# Mutating an antibody Fv against a PqqD family protein

The antibody covers a patch of helices, strands and loops on its target, a PqqD family protein from Sphingomonadaceae. Hydrophobic and aromatic side chains lie among many acidic ones on this surface.

Target sequence: MTAAISGSTVVARNPSILFNDFDDGLMMMDIDSGNYFDIDSVGGRIWALIDAPATLDVICESLVAEYDVDADVCRTETIGFIEELAEKGLVTLQES

Starting design: VH: QVQLQQWGAGLLKPSETLSLTCAVYGGSLFLHKWSWIRQPPGKGLEWIGEITYSGRTNYNPSLKSRVTMSVDTSKNQFSLKVSSVTAADTAVYFCARAGQVSHEMDVWGKGTTVTVSS VL: QSVLTQPPSASGTPGQRVSISCSGSSSNIGATEVWWYQQLPGTAPKLLIFGNNKRPSGVPDRFSGSKSGTSASLAISGLRSEDEADYYCAAVDISLRAVVFGTGTKVTVL

Here is the predicted structure of the unmutated complex.
């Protein structure tokens, strides 16, 4: 199943996934599979930005403001990261 | 398209430090894991470890005591050092891009042959 | 260091089906997803299968993957001479917290 992601796509956390913040990143765990996901501070920032559901546009706007990264590159990389999260069941995607 | 270009010294003596660098073109270090993998002549693949944009590392336990990785975000590069090399470290060394969450490596450098003399 | 076992070789004639097994444990294949690489001589590995059974864009559908318990399998149907390569399975081992590769299988087209 492939979700098409656009600027208006809403990204929301799966509330049943466990996670812990730490100094330089985030660790998430799916208890059923035993899988751990180590992500760095940028991925952790995205996870924080979707504490409440947020659109891709809002996420990317925040990241470009905070990191020295080209807007088009930021968008491409963020879409890829969100697709990874969705494939693992860590987030859900809704079109508006 | 993302492309990886790697370089470093290819001939070492025992006890020297292997040092390789990988540059990322057409993308950034952002939101990926950046891996090093090696392959001794005629042998299989061995994962050395990975580093992220923030500098967080995860190393193969069998090599951890001798391996250091680093990132240079201003140059869009990441690097590998392996200390105290022996002939057993002779291999082709690859850099690769992997996802933050998914570990499969989808973009690979062309490899750097490293030979440790006996 | 390698914890995933593959047969060292497999062969078939053009048009046949070849299967490559990958045996692991409860800490790797039993707990995490499996992926496969194809490596042509003198080149870097190419991602062939991910997520146990998914193909990246550009990989023919005659390549298929499966996983059961602590084992995985790659099948090549309609074998072609261009399929001569080394094939490696891979998975994350949650005990080692590392990527582990299979021992590799050389496929020969007779």
């Amino acid at each position: 199943m492939t979700a098409a992601i656009s600027g208006s796509t809403v990204v929301a956390r799966n509330p049943s996934i466990l996670f812990n913040d730490f100094d330089d990143g985030l660790m998430m765990m799916d208890i059923d599979s035993g899988n751990y996901f180590d992500i760095d501070s940028v991925g952790g920032r995205i996870w924080a930005l979707i504490d409440a559901p947020a659109t891709l546009d809002v996420i990317c706007e925040s990241l470009v403001a905070e990191y020295d990264v080209d807007a088009d590159v930021c968008r491409t990389e963020t879409i890829g990261f969100i697709e990874e999260l969705a494939e693992k069941g860590l987030v859900t995607l809704q079109e508006s | 398209q993302v492309q990886l270009q790697q370089w470093g010294a290819g001939l070492l003596k025992p006890s020297e430090t292997l040092s390789l660098t990988c540059a990322v073109y057409g993308g950034s270090l952002f939101l990926h894991k950046w891996s090093w993998i090696r392959q001794p002549p005629g042998k299989g693949l061995e994962w050395i470890g990975e580093i992220t944009y923030s500098g967080r590392t995860n190393y193969n336990p069998s090599l951890k005591s001798r391996v250091t990785m680093s990132v240079d975000t201003s140059k869009n590069q990441f690097s590998l050092k392996v200390s105290s090399v022996t002939a057993a470290d002779t291999a082709v060394y690859f850099c690769a891009r992997a996802g933050q969450v998914s570990h499969e490596m989808d973009v690979w450098g062309k490899g750097t042959t490293v030979t440790v003399s006996s | 260091q390698s914890v995933l076992t593959q047969p060292p070789s497999a062969s078939g004639t053009p048009g046949q089906r070849v299967s490559i097994s990958c045996s692991g444990s409860s800490s790797n294949i039993g707990a995490t997803e499996v992926w496969w690489y194809q490596q042509l001589p003198g080149t870097a590995p190419k991602l062939l299968i991910f997520g146990n059974n998914k193909r990246p864009s550009g990989v023919p559908d005659r390549f298929s993957g499966s996983k059961s318990g602590t084992s995985a399998s790659l099948a090549i149907s309609g074998l072609r001479s261009e399929d001569e390569a080394d094939y490696y399975c891979a998975a994350v081992d949650i005990s080692l917290r590392a990527v582990v590769f299979g021992t590799g299988t050389k496929v020969t087209v007779l």

All structures and changes in binding here come from computation, not experiment. Numbering runs sequentially along each chain. Antibody residues are marked heavy or light, and all others belong to the target. Each mutant is built on the best design so far and compared with it.

## L to N at heavy position 31

For this variant, binding to the target probably deteriorates sharply. Heavy L31, in CDR-H1, nestles among the target's helical residues V42, I46, E77, T78 and F81. Asparagine reaches only V42, and its polar amide is likely a poor match for this largely hydrophobic pocket. Leucine stays.

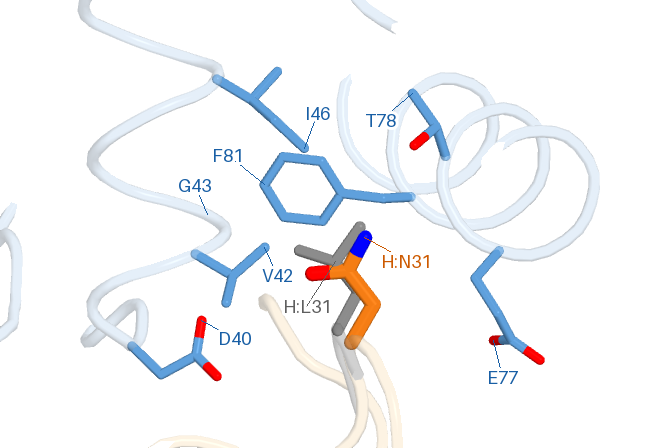
L to N at heavy position 31, with the old side chain gray, the new one orange, and target residues including V42, I46 and F81 blue. Throughout, dashed lines are the polar contacts of just the one model drawn; some don't hold up in repeat predictions, and the text doesn't count them.

## L to V at heavy position 31 and Y to L at heavy position 53

These mutations are predicted to leave the antibody a much weaker binder. Valine is hydrophobic but shorter than leucine, and touches only target F81. In CDR-H2, heavy L53 loses the tyrosine's contact with V42. An underfilled pocket is a plausible cause, although either mutation may contribute. Both are dropped.

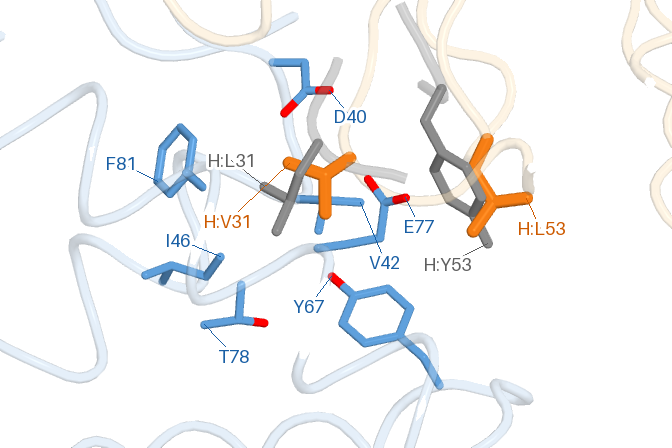
L to V at heavy position 31 and Y to L at heavy position 53, with target V42, Y67 and F81.

## L to Y at heavy position 31

The thing to know about this tyrosine is that it weakens the predicted interaction. It keeps leucine's partners, adds target G43 and hydrogen bonds to T78. However, heavy H32 and heavy K33 lose their hydrogen bonds to E77 and the D38 backbone, respectively. The ring may fit only at its neighbors' expense, and it is not kept.

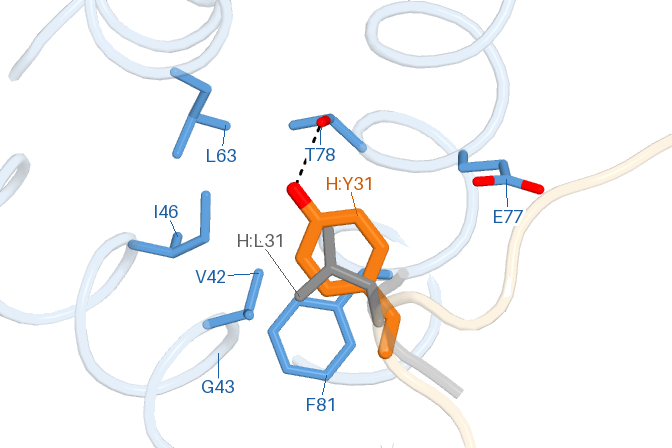
L to Y at heavy position 31, with target G43, T78 and F81.

## R to I at light position 97

In the computational screen, this mutation is predicted to strengthen binding. Light R97, in CDR-L3, forms a salt bridge with target D38, whereas isoleucine has no lasting contact. Heavy K33 now takes up a bridge to D38, which suggests that the arginine competes with a better-placed partner. Light I97 is carried forward.

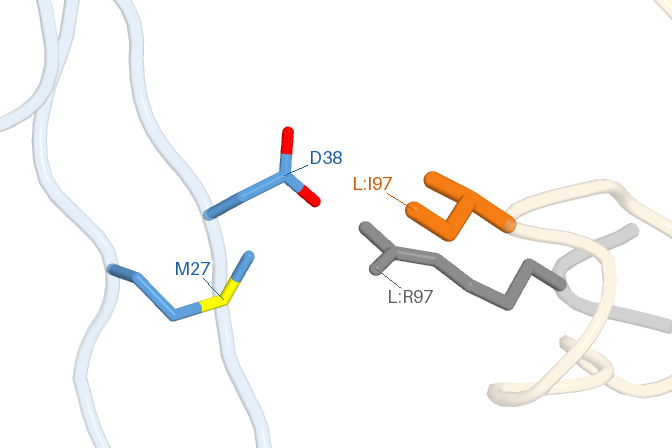
R to I at light position 97, with target M27 and D38.

## S to Y at heavy position 28 and V to Q at heavy position 101

With these mutations in place, predicted binding falls steeply. Heavy Y28 leaves target E77 for V69, V73 and the D70 backbone. In CDR-H3, heavy Q101 gains a hydrogen bond to the D38 backbone but gives up valine's packing against F81 and L85. Losing that hydrophobic contact may be costly, though the mutations are not tested separately. Neither is kept.

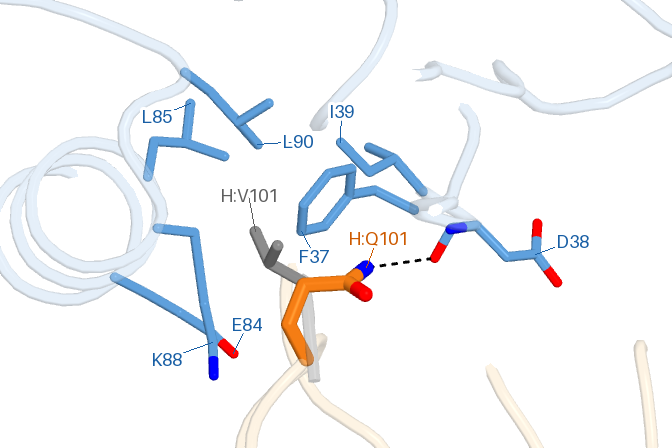
V to Q at heavy position 101, with target F37, D38, E84 and L85.

## S to F at heavy position 28

For this variant, binding probably persists about unchanged. Phenylalanine preserves the backbone hydrogen bond to target E77 and lays its ring against V69 and V73. Losses elsewhere, including the salt bridge from heavy K33 to D38, may offset the new packing. Serine stays.

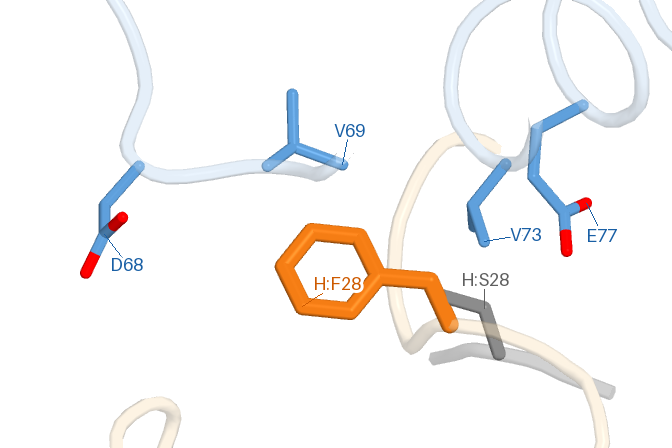
S to F at heavy position 28, with target V69, V73 and E77.

## L to Q at heavy position 31

This mutation leaves the antibody a far weaker binder in the model. Glutamine hydrogen bonds to target T78 but no longer touches I46 or F81. A polar bond apparently cannot repay the loss of nonpolar packing in this pocket, and leucine is retained.

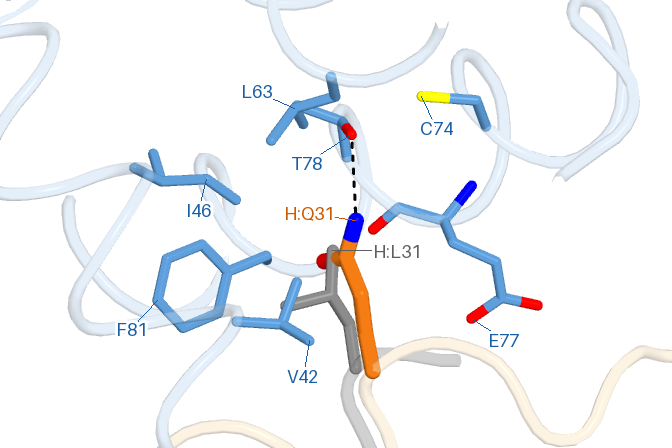
L to Q at heavy position 31, with target I46, T78 and F81.

## S to N at heavy position 28

The main point about this mutation is that it leaves the predicted interaction essentially alone. Asparagine rests against target V73 and E77 but lacks serine's backbone hydrogen bond to E77. Together with the phenylalanine result, this suggests a tolerant position. The best design so far keeps serine.

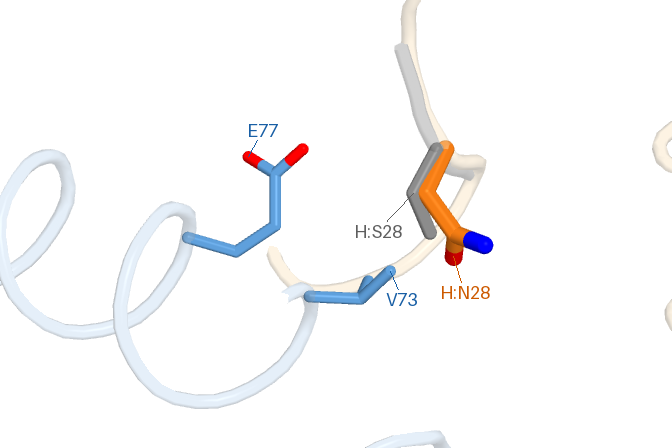
S to N at heavy position 28, with target V73 and E77.

## G to A at heavy position 27 and T to V at heavy position 52

This pair is predicted to weaken binding greatly. Heavy A27 loses glycine's glancing contact with target E77. Heavy V52 resembles threonine in shape and still touches D40, but has no hydroxyl to bond with it. Salt bridges from heavy K33 and heavy R56 to D38 also disappear. The missing hydroxyl or a less flexible CDR-H1 could be responsible, and both mutations are dropped.

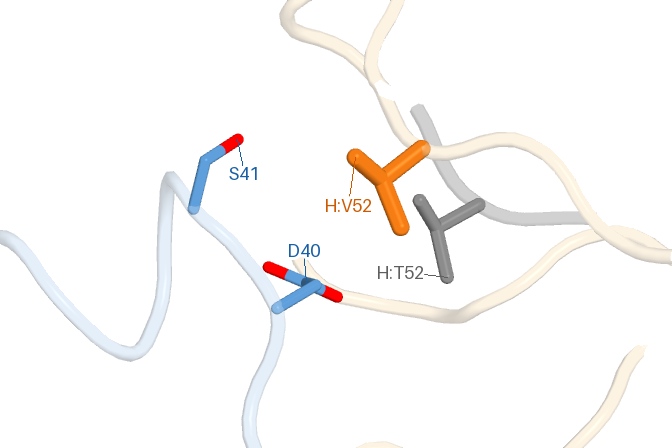
T to V at heavy position 52, with target D40 and S41.

## K to R at heavy position 33 and H to R at heavy position 103

With both arginines in place, computed binding stays roughly level. Heavy R33 reproduces lysine's bonds to target D38, while heavy R103 turns a marginal contact with D38 into a salt bridge. That carboxylate already has positive partners, so another may add little. The pair is not adopted.

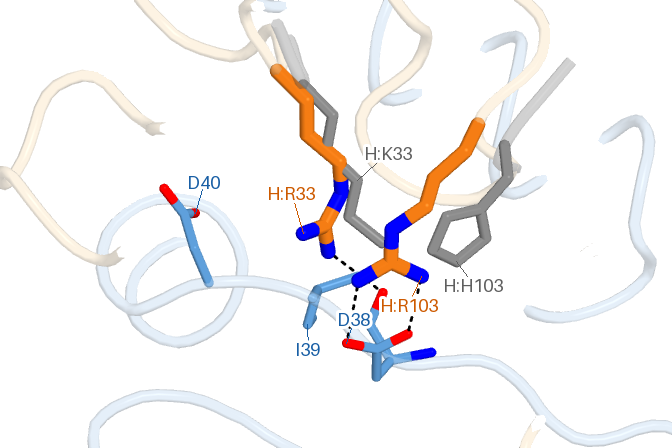
K to R at heavy position 33 and H to R at heavy position 103, with target D38, I39 and D40.

## G to S at heavy position 99 and Q to N at heavy position 100

For this CDR-H3 variant, binding probably improves. Heavy S99 hydrogen bonds to target E84, which glycine only grazes. The shorter heavy N100 releases I39 and E84 but retains F81 and the hydrogen bonds to the side chain and backbone of D40. Small polar residues seem to suit these acids, although neither mutation can be credited alone. Both are carried forward.

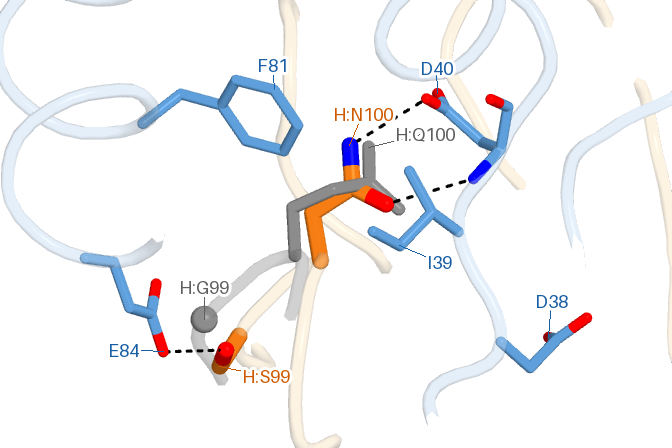
G to S at heavy position 99 and Q to N at heavy position 100, with target D40, F81 and E84.

## R to S at heavy position 56 and N to Q at heavy position 100

These mutations are expected to leave the antibody a weaker binder. Heavy S56, in CDR-H2, loses arginine's salt bridge to target D38 and most of its contact with D24. Heavy Q100 regains I39 but lacks the hydrogen bond to the D40 backbone. Either loss could matter, and neither mutation is kept.

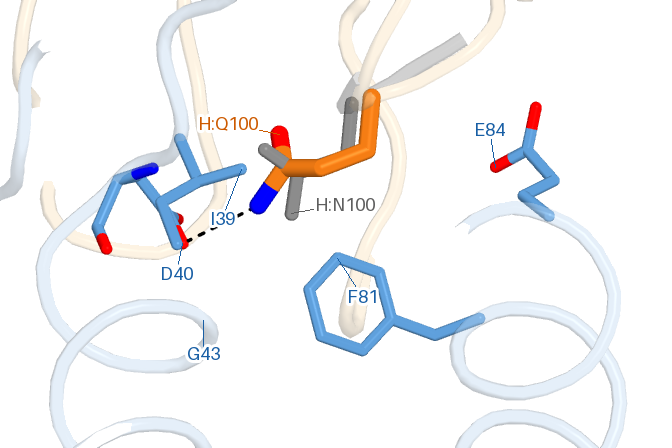
N to Q at heavy position 100, with target I39, D40 and F81.

## K to R at heavy position 33

The thing to know about this mutation alone is that it weakens the modelled interaction. Arginine bonds to target D38 just as lysine does, so its own contacts do not explain the result. Its bulkier tip may disturb heavy N100, which loses its packing against D40 and its bond to that residue's backbone. Lysine stays.

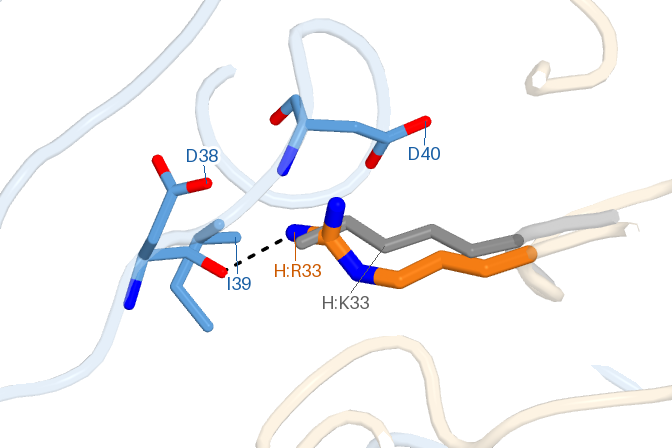
K to R at heavy position 33, with target D38, I39 and D40.

## S to T at heavy position 54 and S to G at heavy position 102

The screen predicts little change in binding for this pair. Heavy T54 keeps the hydrogen bond to target S41 and adds packing against Y67. Heavy G102 has no hydroxyl but bonds to E84 through its backbone. The preserved polar links may explain the even result. Neither mutation is adopted here.

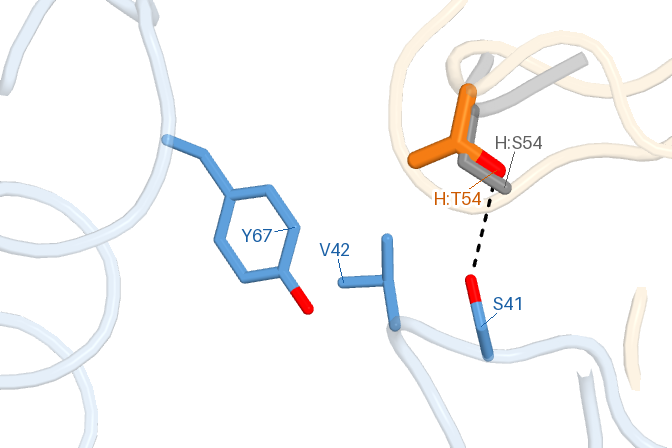
S to T at heavy position 54, with target S41, V42 and Y67.

## H to R at heavy position 103 and I to R at light position 97

With these mutations in place, predicted binding holds about level. Heavy R103 forms a salt bridge with target D38, and light R97 lies against F22. Heavy R56 meanwhile loses its bridge to D38, so the acid appears simply to exchange partners. The best design so far is unchanged.

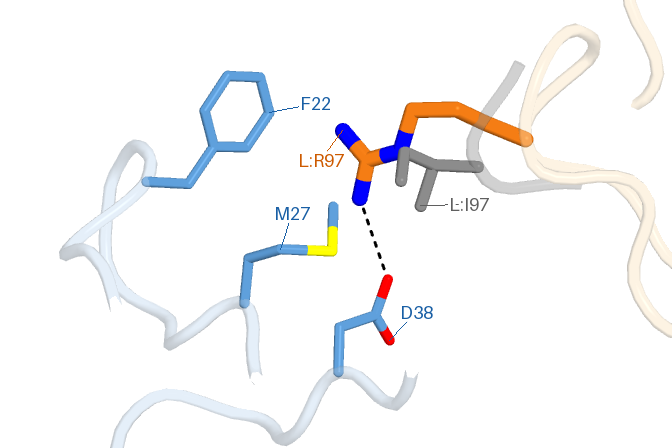
I to R at light position 97, with target F22, M27 and D38.

## L to H at heavy position 31 and H to K at heavy position 32

For this variant, binding probably deteriorates severely. Heavy H31 keeps leucine's pocket contacts and hydrogen bonds to target T78, while heavy K32 loses histidine's hydrogen bond to E77 and only brushes E84. Burying a polar ring, losing the E77 bond, or both may account for the decline. The pair is discarded.

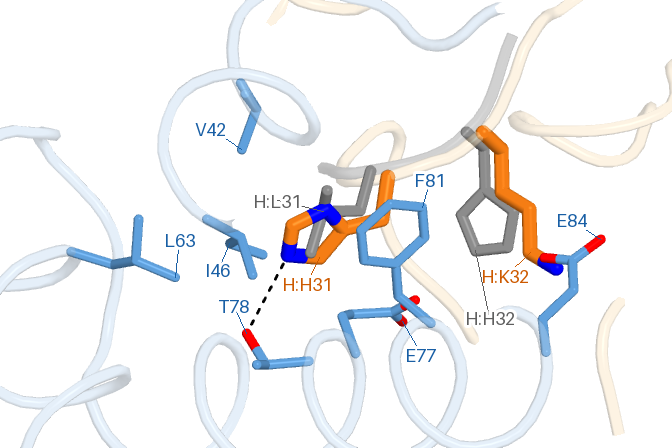
L to H at heavy position 31 and H to K at heavy position 32, with target E77, T78, F81 and E84.

## I to R at light position 97

This reversal leaves the antibody a weaker binder, by prediction. Light R97 reclaims its salt bridge with target D38 and heavy K33 loses its own, again suggesting competition. The same mutation is neutral alongside heavy R103, which therefore seems to compensate for it. Isoleucine stays.

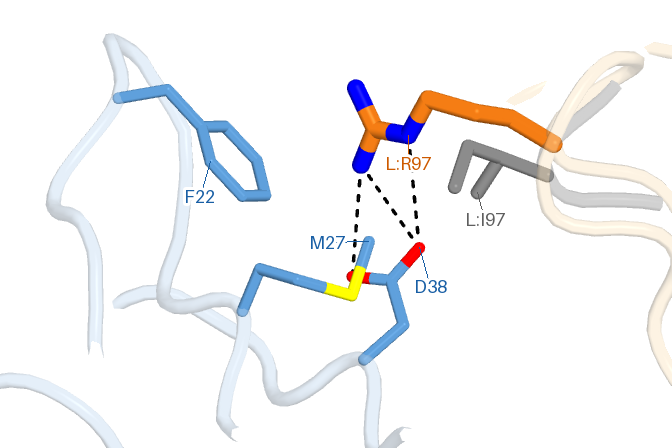
I to R at light position 97, with target F22, M27 and D38.

## S to T at heavy position 54 and R to G at heavy position 56

In the screen, this pair is predicted to strengthen binding. Heavy T54 again bonds to target S41 and touches Y67. Heavy G56 gives up the D38 salt bridge and nearly all contact with D24, while heavy H103 gains a hydrogen bond to D38 and light I97 settles against F22. Glycine may let CDR-H2 sit more comfortably, but neither mutation is tested alone. Both are kept.

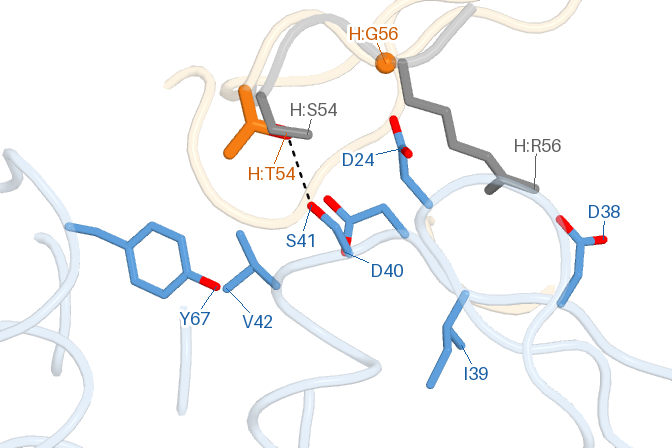
S to T at heavy position 54 and R to G at heavy position 56, with target D24, D38, S41 and Y67.

## The resulting design and what the target favors

The best design overall combines R to I at light position 97 with four heavy-chain mutations: S to T at position 54, R to G at position 56, G to S at position 99 and Q to N at position 100. Its predicted binding is far better than that of the starting design, and its interface is modelled with confidence.

Final design: VH: QVQLQQWGAGLLKPSETLSLTCAVYGGSLFLHKWSWIRQPPGKGLEWIGEITYTGGTNYNPSLKSRVTMSVDTSKNQFSLKVSSVTAADTAVYFCARASNVSHEMDVWGKGTTVTVSS VL: QSVLTQPPSASGTPGQRVSISCSGSSSNIGATEVWWYQQLPGTAPKLLIFGNNKRPSGVPDRFSGSKSGTSASLAISGLRSEDEADYYCAAVDISLIAVVFGTGTKVTVL

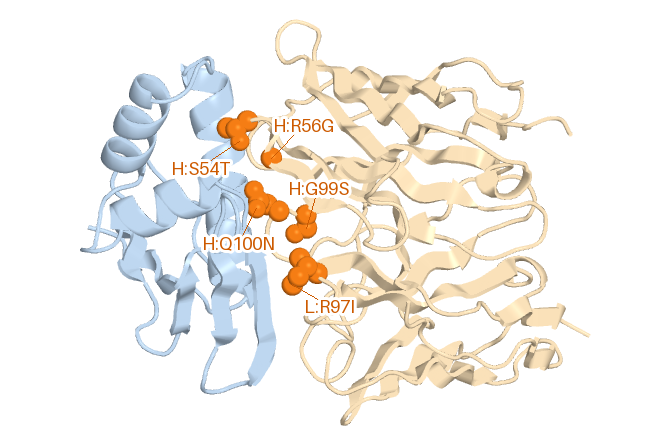
The whole final complex, with the target pale blue, the antibody pale orange and side chains that differ from the start as orange spheres.

The predictions favor hydrophobic anchors against the target's helices. The clearest is leucine at heavy position 31, in the pocket lined by V42, I46 and F81, where every mutant with a shorter, polar or aromatic replacement fares worse. Valine at heavy position 101 covers F37, I39, F81 and L85, though the evidence for it comes from a paired mutation.

Around these anchors, the predictions favor hydrogen-bonding side chains: heavy H32 for target E77, heavy T54 for S41, heavy S99 for E84 and heavy N100 for D40, with heavy T52 best left in place alongside. Target D38 is well served by lysine at heavy position 33, with isoleucine at light position 97 and, in the company of heavy T54, glycine at heavy position 56. Light E33 and light K54 form salt bridges with K88 and E87, although no mutant tests them.

Heavy position 28 tolerates some variety. The changes to avoid, according to the predictions, are polar groups at the hydrophobic anchors and extra arginines around D38, which bring no net gain even when they form a salt bridge.